# Designing a minibinder for glucose-6-phosphate isomerase from Atribacterota

Target sequence: MKEILKKRNLLEAEAETGNNTFSDILSKVDSNVVRDTLMLLRENESESGRIKVGYTTIYPQCFTRGHIHAPLEEVYFITSGKGIMEIEGEKFEAEAGDVVYIPFAKFHRTENPYHLPLSYVWITVKKEG

Starting binder sequence: MTLLEEMKATLLEMAKDAKTTELELRLFLKQIRKRSPGFTDAEYEAIVKQGKAEGAEERRRAQ

Predicted structure:
């Protein structure tokens, strides 16, 4: 059953639930938050069922382990802070105002070696068929 | 240092930065409370007030 969303505010968004396997922290193994994700649009809230939107904050000195999303492509829009993106082994810095595109079936990882939180909106789109 | 102490230090640093918006501060408070539900509005406001005052002083001295 689809519950089509019209609007959601970040302050009202619910935390991501379920098996989140890529939230770890190198400097504080098992005891600290690697990141927080708030769900802005769940797949079952869109007409197509192919779009998901979230808001992720990666805390200072934290990072994601990295993974491959297939069959998804993904876009980040960085809203605050800066960090290091890694896509298929290529590393580059991204900062507030940047868009980061992650093609289908590519390994990607995000690292925040700085002292302020890194935050971004992300959008995943499932490949049709 | 505990996770709460680290998050409070980060909140202070966010509040010191003139680019940090009120929305960002409120979002971070939400994340603090997710881990520490007893973190009060008074504690939040004190840290934000302190950060804004310190940030303003630092910017004034740099001019």
């Amino acid at each position: 059953m689809k519950e089509i969303l019209k609007k959601r505010n970040l302050l009202e968004a619910e935390a991501e639930t379920g098996n989140n396997t890529f939230s770890d922290i190198l400097s504080k193994v098992d005891s600290n938050v690697v990141r927080d994700t708030l769900m802005l649009l769940r797949e079952n809230e869109s007409e197509s069922g192919r779009i998901k939107v979230g808001y992720t904050t990666i805390y200072p000195q934290c990072f994601t382990r990295g993974h491959i999303h297939a069959p998804l492509e993904e876009v980040y829009f960085i809203t605050s802070g800066k960090g290091i993106m890694e896509i298929e082994g290529e590393k580059f810095e991204a900062e507030a105002g940047d868009v980061v595109y992650i093609p289908f079936a590519k390994f990607h990882r995000t690292e925040n070696p700085y002292h302020l939180p890194l935050s971004y909106v992300w959008i995943t789109v499932k490949k049709e068929g | 240092m505990t996770l709460l102490e680290e998050m409070k230090a980060t909140l202070l640093e966010m509040a010191k930065d003139a680019k940090t918006t009120e929305l960002e501060l409120r979002l971070f408070l939400k994340q603090i409370r997710k881990r520490s539900p007893g973190f009060t509005d008074a504690e939040y406001e004190a840290i934000v007030k302190q950060g804004k005052a310190e940030g303003a002083e630092e910017r004034r001295r740099a001019q």

All structures and binding outcomes here are computed predictions, not laboratory measurements.

## Leu23→Met and Leu27→Met

On the binder's second helix, Leu23 rests against target Leu11, and Leu27 against target Leu10, Leu11 and Tyr55. Suppose both become methionine: what happens to binding?

Result: Predicted binding decreases, and the starting design remains the parent sequence. The variant cannot be placed reliably on the target. Branched leucine may fit this hydrophobic patch better than flexible methionine, though the two substitutions cannot be judged separately.

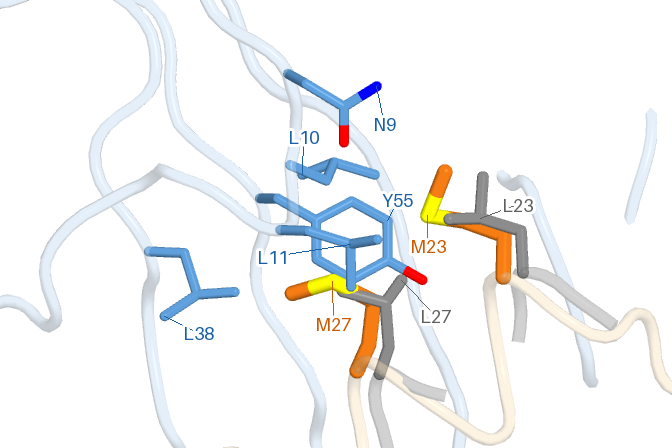
Leu23→Met and Leu27→Met near target Leu10, Leu11 and Tyr55, with old side chains gray, new ones orange and target residues blue. Each close-up shows one of several predicted models, with close polar atoms joined by dashes; only those that persist from model to model count as bonds in the text.

## Glu13→Leu

Glu13, on the binder's first helix, lies against target His115. How does a leucine here affect the bound state?

Result: The modelled bound state is essentially unaltered, so Glu13 stays. Leucine only grazes target His115 and Leu116, probably burying too little surface to matter.

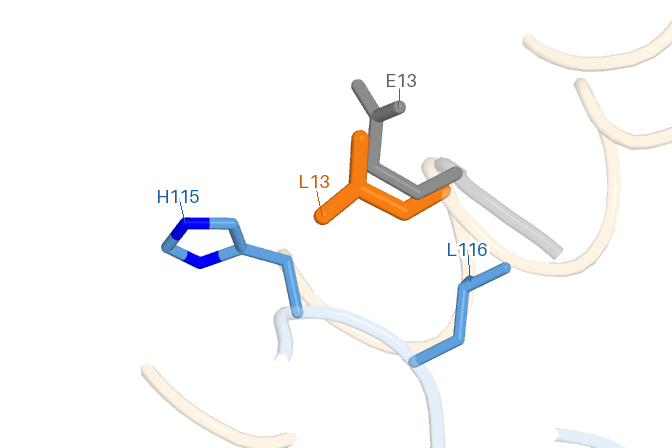
Glu13→Leu beside target His115 and Leu116.

## Gln31→Phe

Gln31, on the binder's second helix, touches target Asp36. Does phenylalanine give the target a stronger partner?

Result: Yes, a stronger partner is predicted, and Phe31 joins the parent sequence. The ring keeps the Asp36 contact and reaches target Leu38 and Thr57, plausibly covering nonpolar surface that glutamine leaves open. Binder Arg26 also meets target Leu11, and binder Lys34 meets target Ala15.

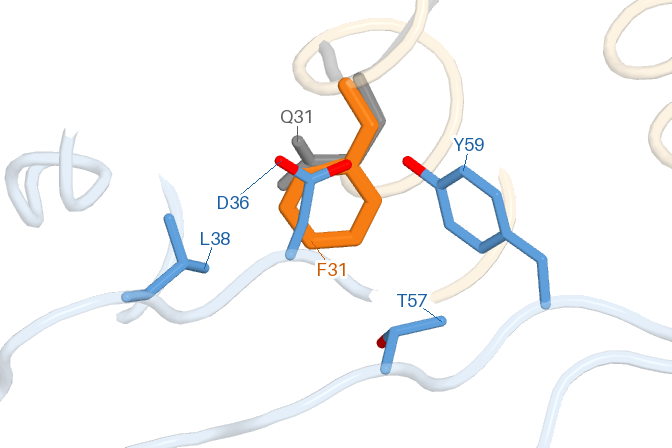
Gln31→Phe among target Asp36, Leu38, Thr57 and Tyr59.

## Met7→Ala

Met7, on the binder's first helix, leans on target Tyr59. With alanine there, is binding up, down or flat?

Result: Down, in the prediction, so Met7 stays. Alanine makes no lasting contact, presumably being too short to reach the tyrosine ring. Binder Glu13 also loses touch with target His115.

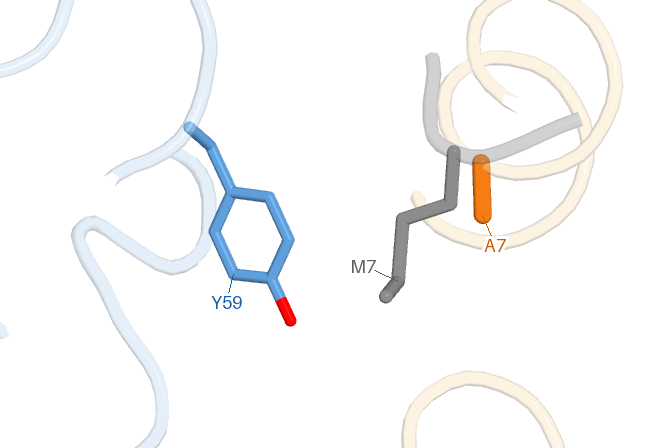
Met7→Ala beside target Tyr59.

## Phe28→Trp

Phe28, on the binder's second helix, sits against target Tyr59 and Pro117. What happens to binding if it becomes tryptophan?

Result: Predicted binding increases greatly, and Trp28 is carried forward. It keeps both contacts and adds target Thr57, suggesting that the larger ring system fills this site more fully. Target Tyr59 also gains a contact with binder Leu3 and a hydrogen bond from binder Arg35. The improvement comes even though binder Leu3, Glu13 and Lys34 let go of target Val33, His115 and Ala15, respectively.

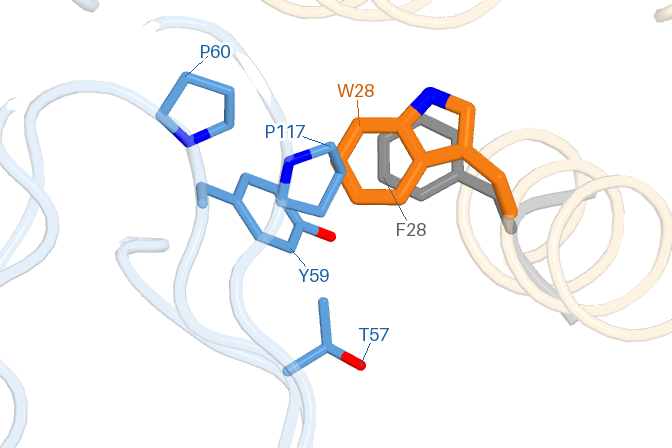
Phe28→Trp among target Thr57, Tyr59, Pro60 and Pro117.

## Met7→Val

Return to binder Met7 and its contact with target Tyr59. What does valine do to the bound state?

Result: The modelled bound state is destabilised, and Met7 is retained. Valine still touches Tyr59, but binder Leu3 no longer does. Taken with alanine, this suggests that the position needs methionine's length as well as its hydrophobicity.

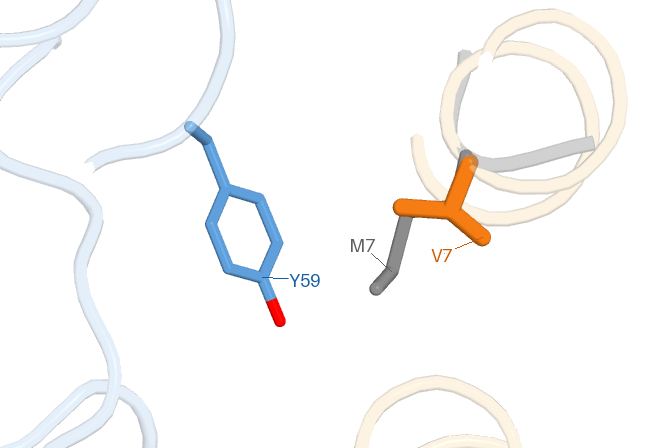
Met7→Val beside target Tyr59.

## Met14→Val and Lys34→His

Binder Met14, on the first helix, touches target Pro117, while binder Lys34, on the second, forms a salt bridge with target Asp36. With valine and histidine in their places, is binding up, down or flat?

Result: Sharply down, as computed, and neither substitution is kept. Val14 still reaches Pro117, but His34 has no stable partner, and binder Leu3 loses target Tyr59. Histidine is shorter than lysine and mostly uncharged, so the missing salt bridge is a plausible cost, though valine may contribute too.

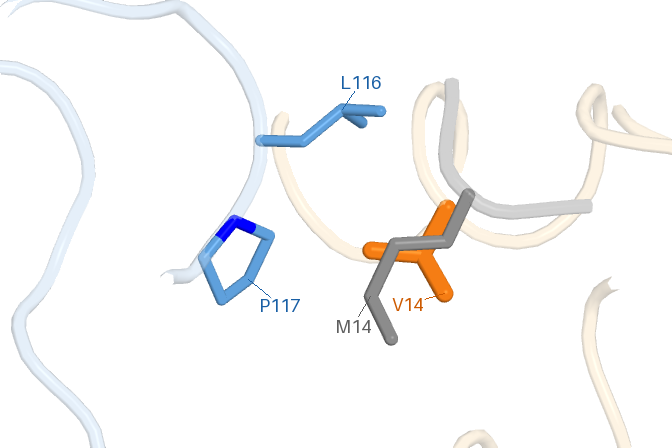
Met14→Val beside target Leu116 and Pro117.

## Trp28→Met

Binder Trp28 spans target Thr57, Tyr59 and Pro117. Does methionine here make a stronger partner than the parent sequence?

Result: No, a weaker one is predicted, so Trp28 stays. Methionine holds only Tyr59. Binder Leu3 and Arg35 lose their links to that tyrosine, and binder Phe31 loses Thr57, so the broad indole ring may also help seat its neighbours.

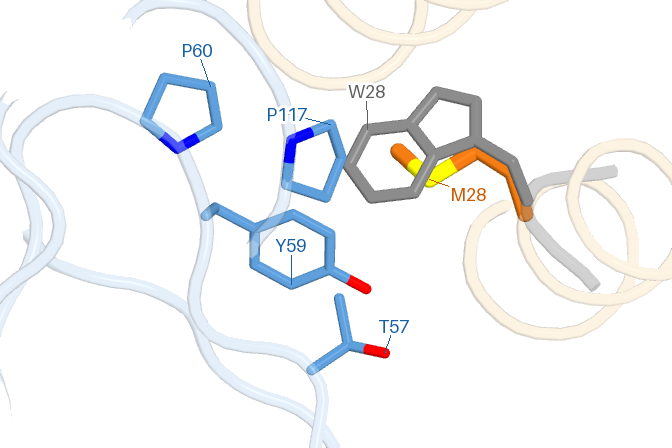
Trp28→Met among target Thr57, Tyr59, Pro60 and Pro117.

## Glu24→Arg

Glu24, on the binder's second helix, rests against target Ser80 and hydrogen-bonds to it. Suppose arginine reverses the charge: what happens to binding?

Result: Predicted binding decreases steeply, and the parent sequence stands. No dependable bound arrangement emerges, so there are no new contacts to read. One inference is that a long, positive hydrogen-bond donor cannot replace a carboxylate accepting a bond from serine.

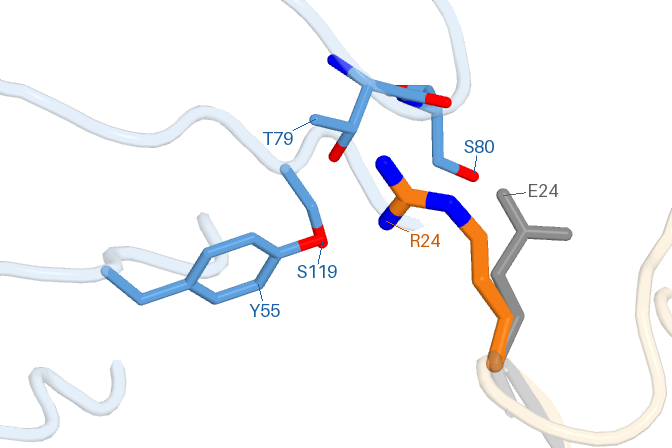
Glu24→Arg, overlaid on the parent's pose, near target Tyr55, Thr79, Ser80 and Ser119.

## Leu23→Tyr

Binder Leu23 contacts target Leu11. How would you expect tyrosine to affect the bound state?

Result: The computed bound state is destabilised, and Leu23 remains. Yet tyrosine keeps Leu11, adds target Leu10 and hydrogen-bonds to target Asn9, while binder Leu3 loses target Tyr59. The local contacts do not explain the decline: touching more is not always fitting better.

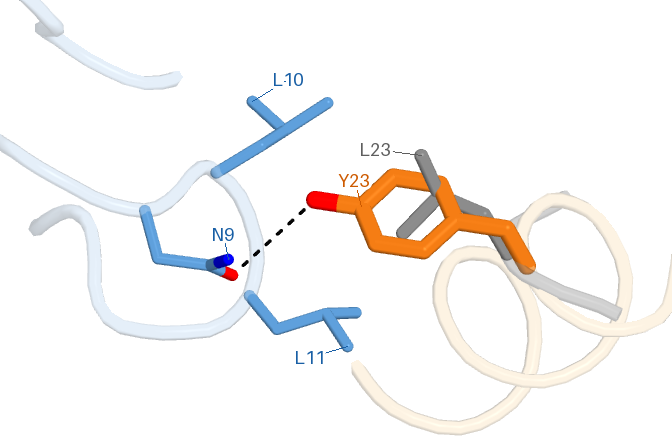
Leu23→Tyr beside target Asn9, Leu10 and Leu11.

## Thr10→Ser

Thr10, on the binder's first helix, nestles against target Pro60 and Pro117. Serine removes one methyl group: is binding up, down or flat?

Result: Down, by prediction, so Thr10 stays. Serine trades both proline contacts for a hydrogen bond to the backbone of target His115, and binder Lys30 loses its bond to the backbone of target Ala13. The methyl's fit against the prolines seems worth more than the new bond.

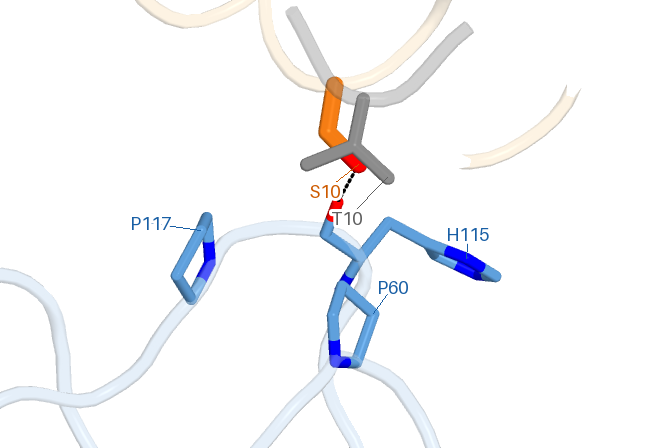
Thr10→Ser near target Pro60, His115 and Pro117.

## Trp28→Tyr

Consider again binder Trp28, lying across target Thr57, Tyr59 and Pro117. What happens to binding with another aromatic, tyrosine?

Result: Predicted binding decreases greatly, and Trp28 is kept. Tyrosine retains Tyr59 and Pro117 but misses Thr57. Binder Leu3 moves from target Tyr59 to Val33, and binder Glu13 regains target His115. This resembles the phenylalanine arrangement, but does not explain why the drop exceeds methionine's. Perhaps the hydroxyl is costly to bury.

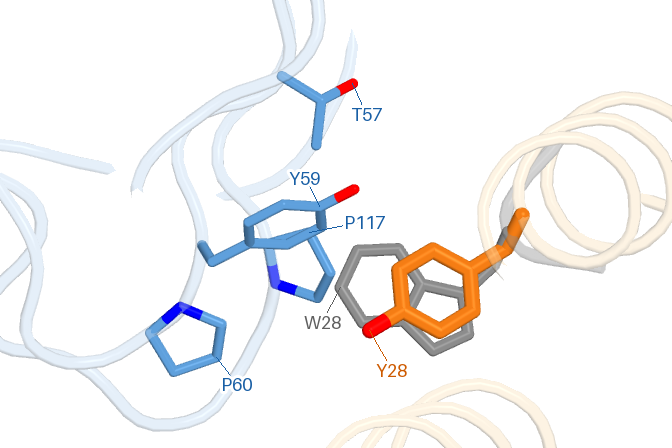
Trp28→Tyr among target Thr57, Tyr59, Pro60 and Pro117.

## Glu6→Tyr and Glu24→Asp

In the parent sequence, first-helix Glu6 only brushes target Lys28 and Val29, while binder Glu24 hydrogen-bonds to target Ser80. Do tyrosine and aspartate, respectively, give the target a stronger partner?

Result: Yes, a stronger partner is predicted, and both substitutions are carried forward. Tyr6 lies against target Ile25, Val29, Tyr59 and Pro60 and hydrogen-bonds to the Pro60 backbone, while Asp24 preserves the Ser80 bond. Binder Met1 now touches Val29 and forms backbone hydrogen bonds with target Lys28 and Asp30, although binder Leu3 leaves Tyr59. An aromatic ring plausibly suits this nonpolar patch, but the credit belongs to the pair.

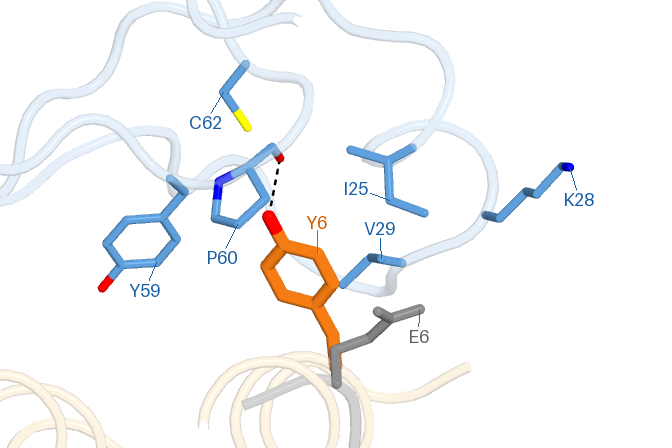
Glu6→Tyr near target Ile25, Lys28, Val29, Tyr59 and Pro60.

## Met14→Gln

Binder Met14 rests on target Pro117. What does polar glutamine do to the bound state?

Result: The modelled bound state is about as stable as before, and Met14 stays. Glutamine keeps the proline contact, so a similar length may be enough here.

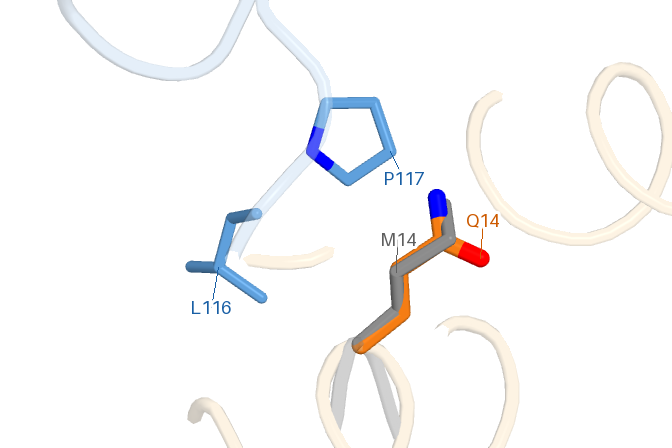
Met14→Gln beside target Leu116 and Pro117.

## Glu13→Ser and Met14→Gln

Binder Glu13 skims target His115 and Leu116, next to binder Met14 on target Pro117. Does replacing them with serine and glutamine make a stronger partner?

Result: No, a roughly equivalent one is predicted, and the parent sequence is unchanged. Both new residues keep the old contacts. Binder Lys34 and Arg35 lose hydrogen bonds to target Thr17, apparently at little cost.

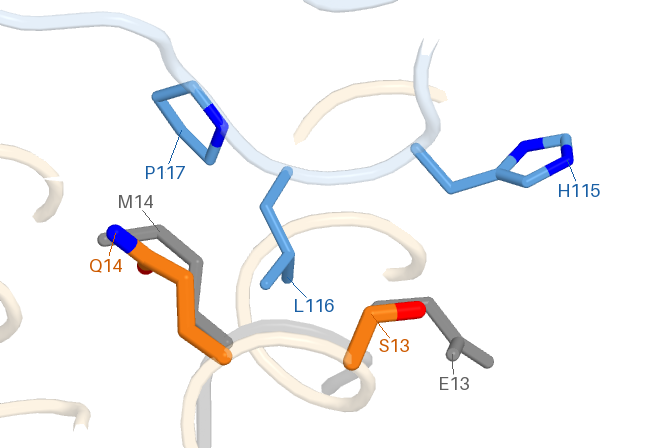
Glu13→Ser and Met14→Gln near target His115, Leu116 and Pro117.

## Trp28→Tyr and Phe31→Val

Binder Trp28 covers target Thr57, Tyr59 and Pro117, and binder Phe31 covers target Asp36, Leu38 and Thr57. With tyrosine and valine instead, is binding up, down or flat?

Result: Far down, in the prediction, and neither substitution is kept. Tyr28 holds only Tyr59, and Val31 scarcely reaches Asp36 and Tyr59. The binder shifts, bringing its Leu3, Tyr6 and Met7 onto target Phe22 and undoing its Met1 contacts. Shrinking both neighbouring side chains probably removes the surface that seats the second helix.

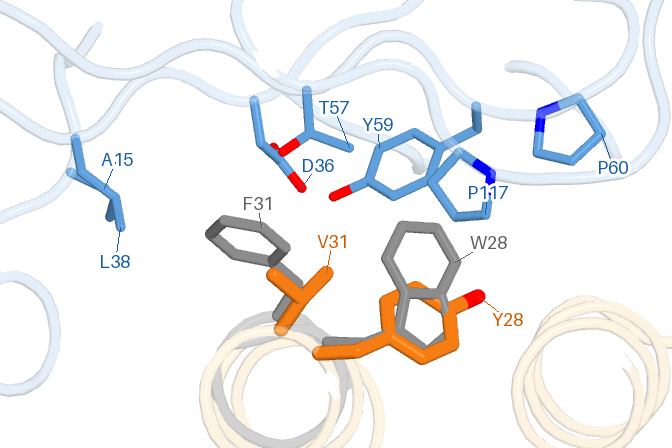
Trp28→Tyr and Phe31→Val near target Asp36, Leu38, Thr57, Tyr59 and Pro117.

## What this target wants from a binder

The best design combines Glu6→Tyr, Glu24→Asp, Phe28→Trp and Gln31→Phe, and is predicted to bind far better than the start.

Final binder sequence: MTLLEYMKATLLEMAKDAKTTELDLRLWLKFIRKRSPGFTDAEYEAIVKQGKAEGAEERRRAQ

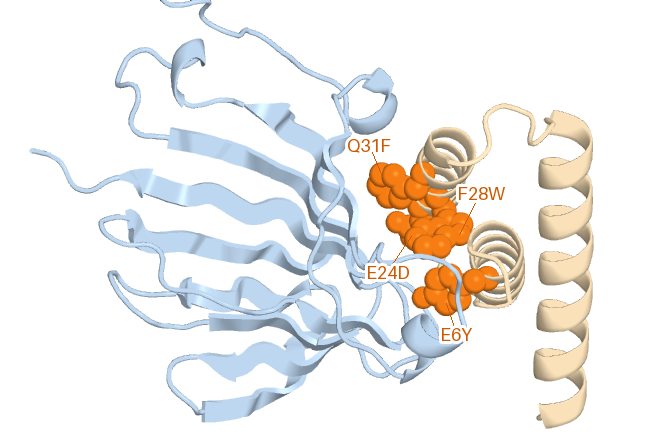
The final complex, with the target pale blue, the binder pale orange and side chains that differ from the start as orange spheres.

The predictions favor large aromatics on the binder's second helix: tryptophan at 28 across target Thr57, Tyr59 and Pro117, and phenylalanine at 31 against target Asp36, Leu38 and Thr57. On the first helix they favor a long Met7 against target Tyr59, Thr10 against the target's prolines, and Tyr6 near target Ile25 and Pro60, the last tested only together with Asp24.

Around this core, they favor binder leucines at 23 and 27 on target Leu10 and Leu11, an acidic residue at 24 facing target Ser80, and probably Lys34 paired with target Asp36. Binder position 13 tolerates leucine or serine, and 14 tolerates glutamine, without predicted gain.

The predictions argue against smaller side chains at binder positions 7, 10 and 28, arginine at 24, and tyrosine at 23. An added hydrogen bond is no guarantee of better predicted binding, particularly when it displaces a close nonpolar fit.